Researcher: The target is a bacterial HTH hxlR-type domain-containing protein: MTAPAPHPSPTEPPPTCAVTTTVGVIGGKWKAVAVYHLLGGPRRFSELQRRMPGVTQRILTLQLRELEADGLVHREVYPQVPPKVEYSLTPLGRTLEPIVRAMLAWGETYRQREQDT

The starting minibinder is: MSREELLQRLKDKLIDYEVILNQPIGEVAYMEDYEFKYYSEEEGEKYLEKEIEKIKEAIKKLQ

Modelled complex:
């Protein structure tokens, strides 16, 4: 007769869930929203900011820099006077499309429930 | 174009230039009038600062 298999003790940390990884990369108020609006193609900074009411220039600059550092956004400089700069999704960044579309759909449903109360 | 459209285009351009100025892009080779031209980072910054001031003045006149 054997004792039941022990569960991991309360003092043993659980393995990190991959959802935690995803949240660490695109979490926060603005990164997923920026990715969503870049699904429509390359955008200048001002074009992206206009689609994101409430984001400041400083915050969006930081968000785009972090997305670029994580390999999700590409910053393209075009040779002209003055230089034109556009932001776009990398191939890796585009793989977020189903995720951000699901976030949109869930958010729309959740918003409707709040209006009904 | 309408005054409102022109104003928005100027505000967008101002934002885009300010963002470029805050994230320098180094030297830029580009095509102008069928000639390659180079801007050092300092030359590019000075050019953008002048354009920003022109845009701010244009916005002021429209408001």
């Amino acid at each position: 007769m054997t004792a039941p298999a022990p569960h991991p003790s309360p003092t043993e940390p659980p393995p990190t869930c991959a959802v935690t990884t995803t949240v660490g990369v695109i979490g926060g108020k603005w990164k997923a929203v920026a990715v969503y609006h870049l699904l429509g193609g390359p955008r200048r900074f001002s074009e992206l900011q206009r689609r994101m009411p409430g984001v400041t220039q400083r915050i969006l600059t930081l968000q785009l820099r972090e997305l670029e550092a994580d390999g999700l956004v590409h910053r393209e400089v075009y040779p002209q006077v003055p230089p034109k700069v556009e932001y776009s999704l990398t191939p890796l960044g585009r793989t977020l499309e189903p995720i951000v579309r699901a976030m949109l759909a869930w958010g729309e449903t959740y918003r409707q429930r709040e209006q009904d109360t | 174009m309408s005054r409102e459209e022109l104003l928005q285009r100027l505000k967008d351009k101002l934002i885009d230039y300010e963002v470029i100025l805050n994230q320098p892009i180094g030297e830029v080779a580009y095509m102008e009038d069928y000639e390659f031209k180079y801007y050092s980072e300092e030359e590019g910054e000075k050019y953008l600062e002048k354009e920003i001031e022109k845009i701010k003045e244009a916005i002021k006149k429209l408001q």

Modeller: All structures and binding changes here are computed predictions, not measurements.

Researcher: What is the net effect of the binder swaps D12T, Y17E and Y47R?

Modeller: A predicted loss in binding. Originally, D12 forms a salt bridge with target R50, and both tyrosines rest against target P82. Removing that charge and those rings may hurt, but this design has no reliable pose. The start remains the template.

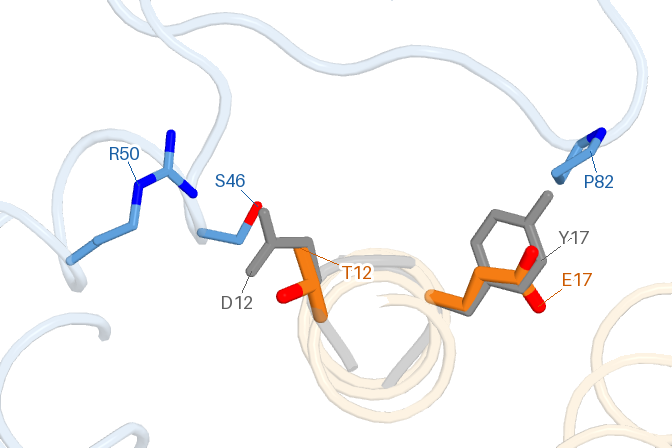
D12T and Y17E, with old side chains gray, new ones orange, and target S46, R50 and P82 blue. Throughout, dashed lines are the polar contacts of just the one model drawn; a bond that most other predictions lack is treated as absent in the text.

Researcher: Are V19K and Y30W likely to reinforce the interaction?

Modeller: No, they are predicted to undermine it. V19 meets target F45 and Q57, and Y30 meets target Q80 and V81. The new contacts are uncertain, though lysine plausibly suits a hydrophobic neighbour poorly.

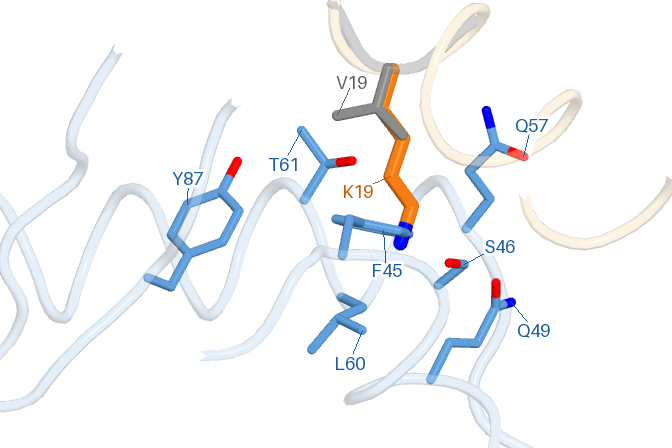
V19K overlaid on the template's pose, near target F45 and Q57.

Researcher: Would I regret ordering F36K with E45K?

Modeller: No, predicted binding improves, and this becomes the template. Neither position steadily touches the target, before or after, so the effect is presumably indirect. Binder I20 gains contact with target P83, while binder Q23 and the P24 backbone gain hydrogen bonds to target R75.

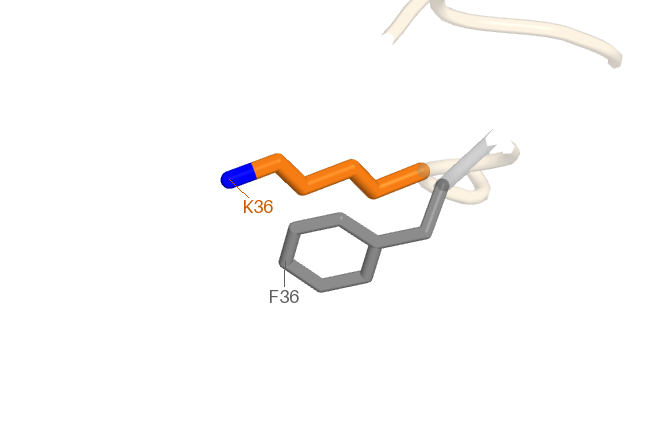
F36K, with no target residue close enough to show.

Researcher: Does the L48F design bind more tightly than the template?

Modeller: No, modelled binding is weaker. Either side chain touches target P83, but binder I20 loses that proline and binder V28 loses target P79 and V81. The bulkier ring may displace its neighbours.

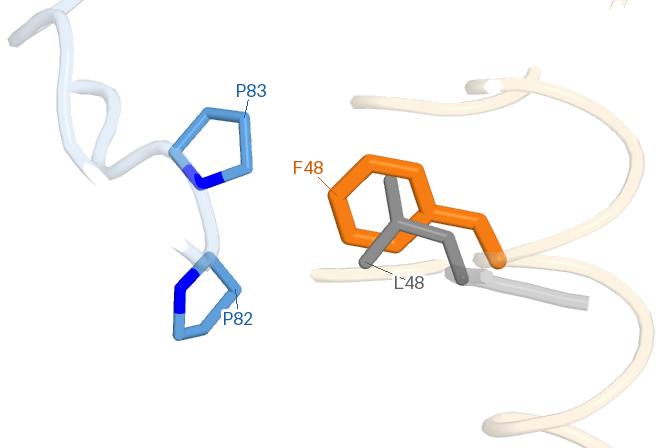
L48F beside target P82 and P83.

Researcher: Will D16T, V19R and A29M let the binder engage more strongly?

Modeller: No, far less strongly in the prediction, with no dependable placement. D16 forms a salt bridge with target R44 and hydrogen-bonds to target S46, a network neutral threonine probably cannot maintain. Disturbing V19's packing or A29's backbone bonds to target P79 and V81 could also contribute.

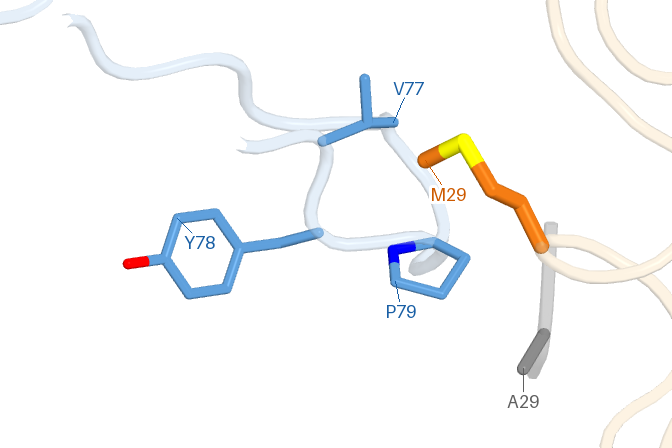
A29M overlaid on the template's pose, near target V77, Y78 and P79.

Researcher: What is the net effect of K13L, P24E and A29F?

Modeller: A large predicted gain, and all three enter the template. F29 keeps the backbone hydrogen bonds to target P79 and V81 and adds packing against P79; aromatic rings often sit well on proline. L13 only grazes target R44, and E24 retains the backbone bond to target R75. This design alone cannot apportion credit.

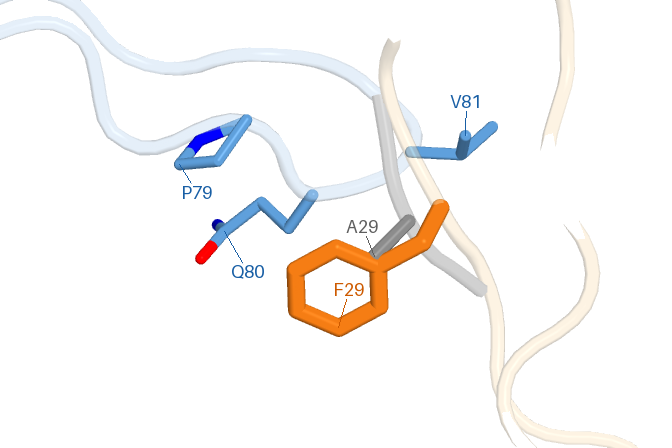
A29F beside target P79, Q80 and V81.

Researcher: Should L13K with L48F reinforce the interaction?

Modeller: No, it is predicted to suffer greatly. K13 gives up a glancing contact with target R44, while F48 still meets target P83. Elsewhere, binder D16 loses its salt bridge, E24 its backbone bond, and Y47 its contact with target P82.

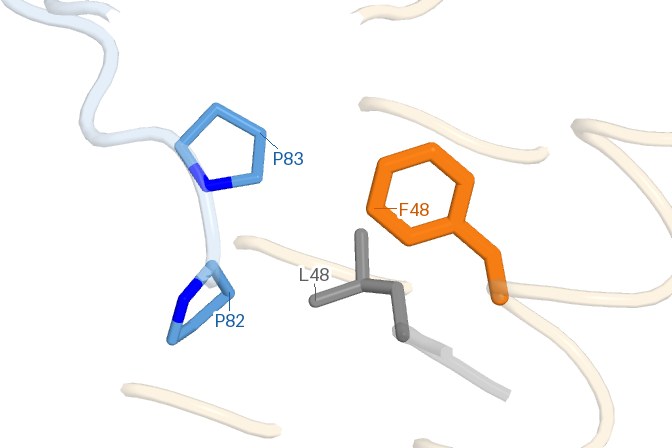
L48F near target P82 and P83.

Researcher: Would I regret ordering E24P, F29A and L48F together?

Modeller: Probably; computed binding gets much worse. P24 lets go of target R75, and A29 merely brushes target P79, its backbone bonds gone. F48 stays against target P83, but the binder's loop and strand appear to loosen.

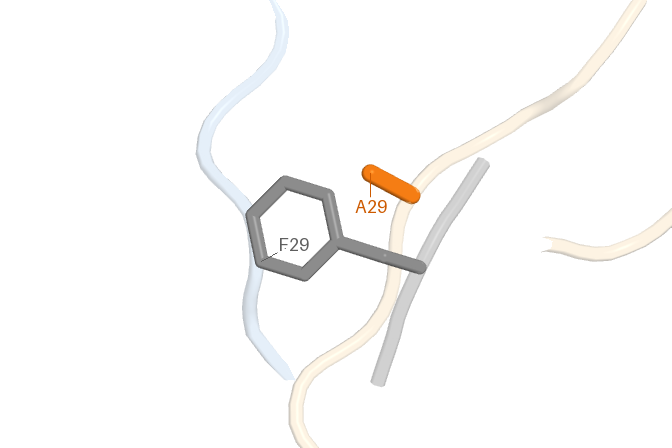
F29A, with the old binder overlaid on the new pose and no target residue nearby.

Researcher: With just F29A and L48F, is binding tighter?

Modeller: No, it is predicted to be much weaker. A29 loses the backbone pairing and only skims target P83. Binder E24 loses its bond to target R75 although unchanged, so that loss does not require a swap there.

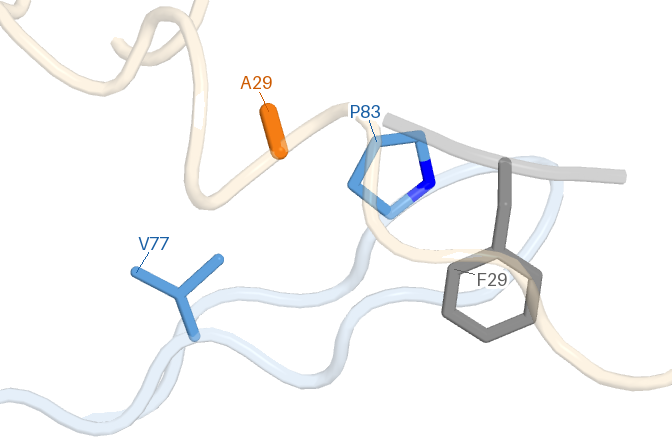
F29A near target V77 and P83, with the old binder overlaid on the new pose.

Researcher: Will F29A alone make the binder engage more strongly?

Modeller: No, far less strongly, as modelled. The backbone bonds to target P79 and V81 survive, but the packing on P79 disappears. That suggests the ring itself matters.

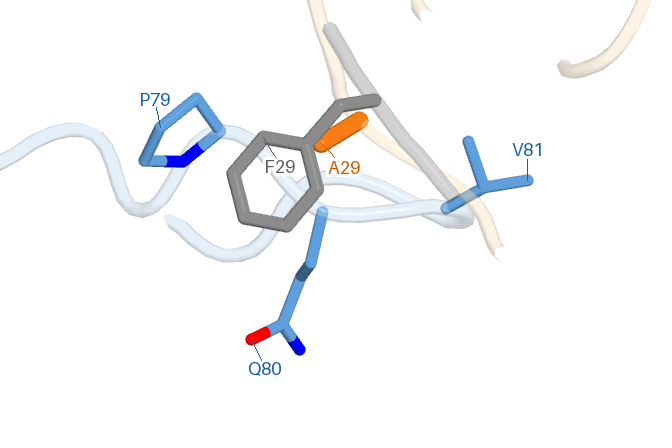
F29A beside target P79, Q80 and V81.

Researcher: What do D16L, I20Y and E27Y do to binding overall?

Modeller: They bring a large predicted loss and leave the pose unresolved. Leucine cannot reproduce D16's polar bonds to target R44 and S46, and tyrosine may crowd I20's place against target P83 and V85. E27 has little contact to lose, only grazing target P79.

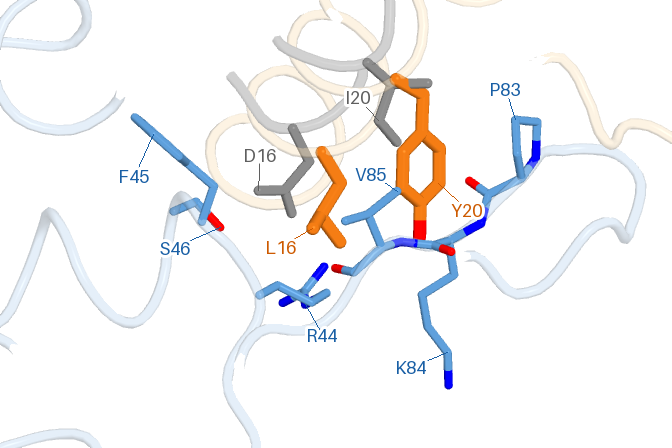
D16L and I20Y overlaid on the template's pose, near target R44, S46, P83 and V85.

Researcher: Is F29A with Y34G likely to reinforce the interaction?

Modeller: No, the pair is expected to undermine it. Position 34 has no steady target contact with either residue, so the lost ring against target P79 is the likelier cause.

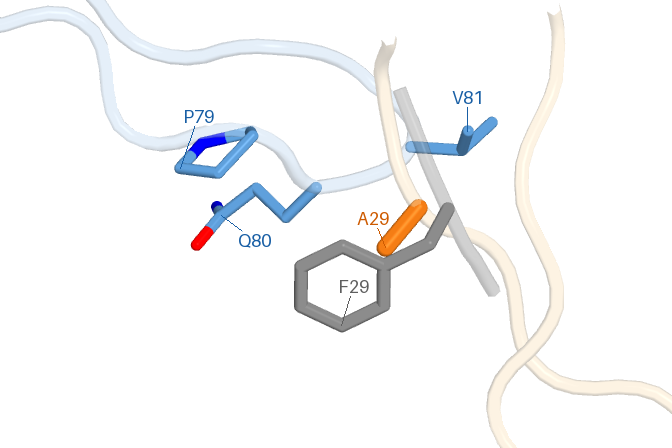
F29A with target P79, Q80 and V81.

Researcher: Is E24R, I25S and F29A an order I'd regret?

Modeller: Probably; predicted binding falls sharply. R24 loses target R75, S25 loses target V77 and P83, and A29 keeps only faint contacts. Small, polar serine seems a poor replacement for isoleucine on that nonpolar patch, though its effect is not isolated.

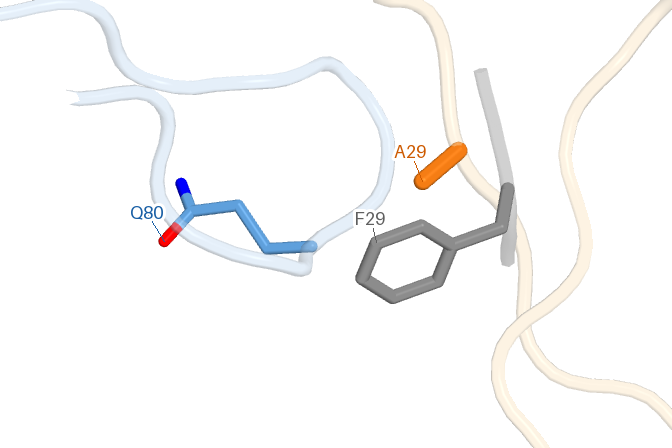
F29A near target Q80, with the old binder overlaid on the new pose.

Researcher: Do I25L, V28A and F29L give tighter binding?

Modeller: No, computed binding is far weaker. L25 and L29 make no steady target contact, and A28 loses valine's hold on target P79 and V81. All remain nonpolar, so shape and size seem to matter too.

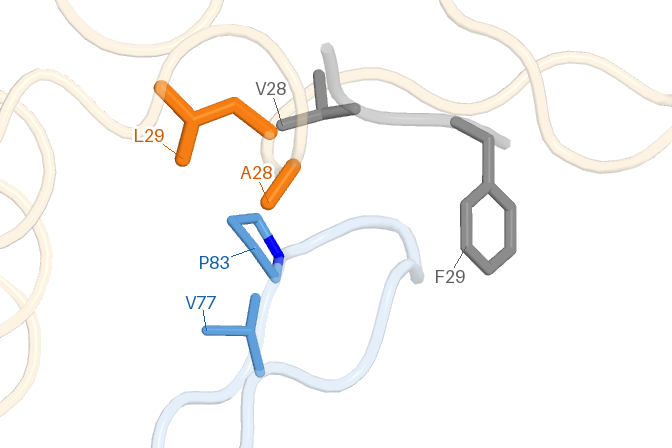
V28A and F29L near target V77 and P83, with the old binder overlaid on the new pose.

Researcher: Will L48F alone help this template engage more strongly?

Modeller: No, predicted engagement is much weaker. F48 still touches target P83, but binder E24, I25 and V28 lose target R75, P83 and P79, respectively. Again, extra bulk seems to unseat other contacts.

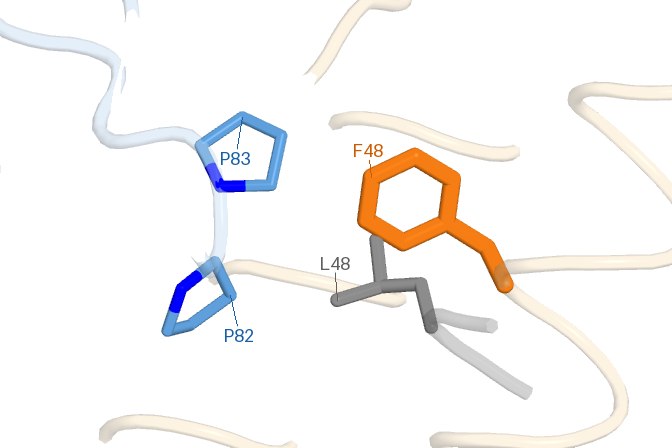
L48F with target P82 and P83.

Researcher: What is the net effect of E24P with F29A?

Modeller: A predicted loss. Both positions keep their backbone bonds, but the ring's packing on target P79 goes, as does binder I25's contact with target P83.

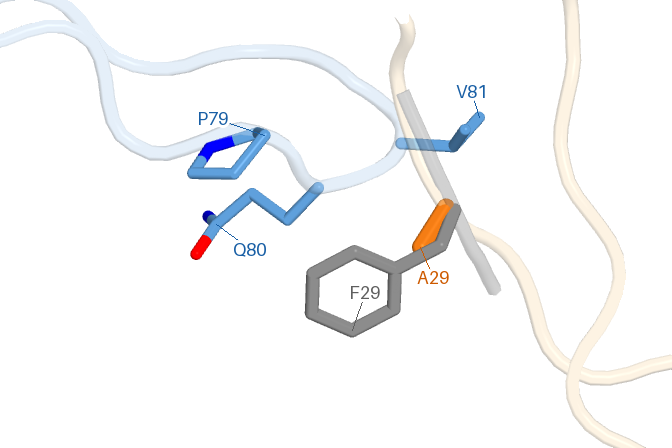
F29A near target P79, Q80 and V81.

Researcher: Is E24P by itself likely to reinforce the interaction?

Modeller: No, predicted binding stays about the same, and the template keeps E24. Either residue bonds to target R75 through its backbone, which probably explains the tolerance and points to F29A in the previous loss.

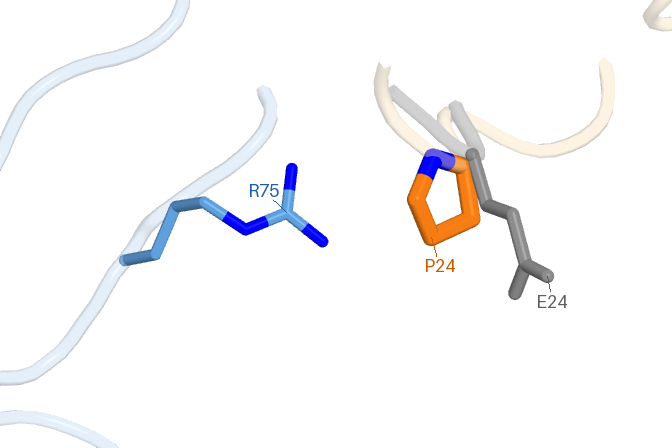
E24P beside target R75.

Researcher: Would I regret ordering Y47M?

Modeller: No, modelled binding improves, and the swap is kept. Methionine holds on to target V81 but gives up target P82, and binder Y39 loses V81. These contacts do not explain the gain.

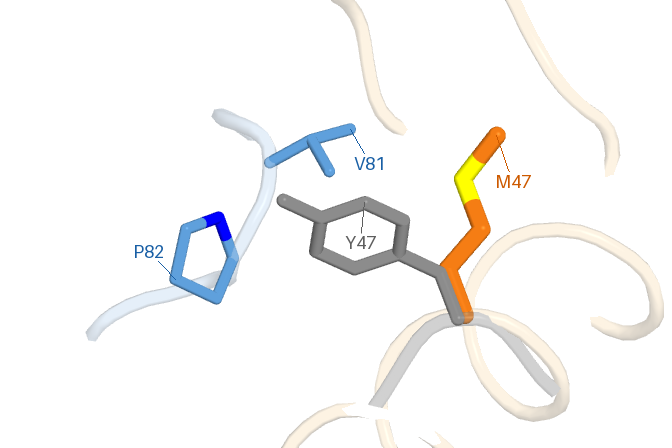
Y47M beside target V81 and P82.

Researcher: Which design is best overall?

Modeller: The one carrying K13L, P24E, A29F, F36K, E45K and Y47M, predicted to bind far better than the start: MSREELLQRLKDLLIDYEVILNQEIGEVFYMEDYEKKYYSEEEGKKMLEKEIEKIKEAIKKLQ

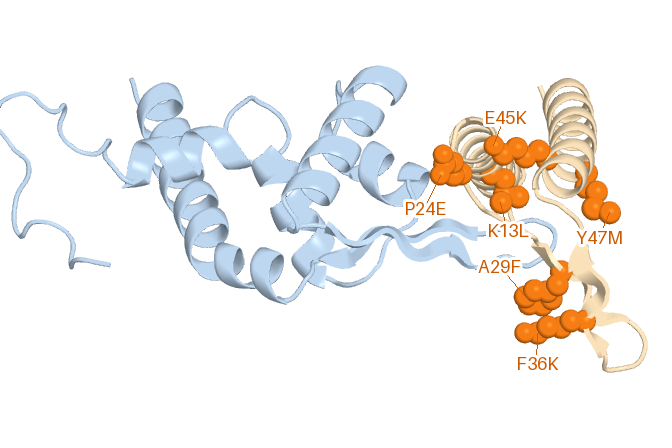
The final complex, with the target pale blue, the binder pale orange and side chains changed from the start as orange spheres.

Researcher: What does this target want from a binder?

Modeller: The predictions favor a binder strand whose backbone pairs with target P79 and V81, with phenylalanine at 29 against P79. Around it, nonpolar binder I20, I25, V28, M47 and L48 cover the target's stretch from V77 to V85.

On the binder's first helix, they favor keeping acidic D12 and D16 opposite target R50 and R44, and hydrophobic I15 and V19 against target F45, though no single swap isolates these. Binder Q23 hydrogen-bonds to target R75 and Y87, while position 24 uses its backbone and accepts glutamate or proline.

They most clearly disfavor alanine at binder 29 and phenylalanine at 48. Combined swaps also argue against removing the acid at 16, placing a positive charge at 19, or reshaping the branched side chains at 25 and 28.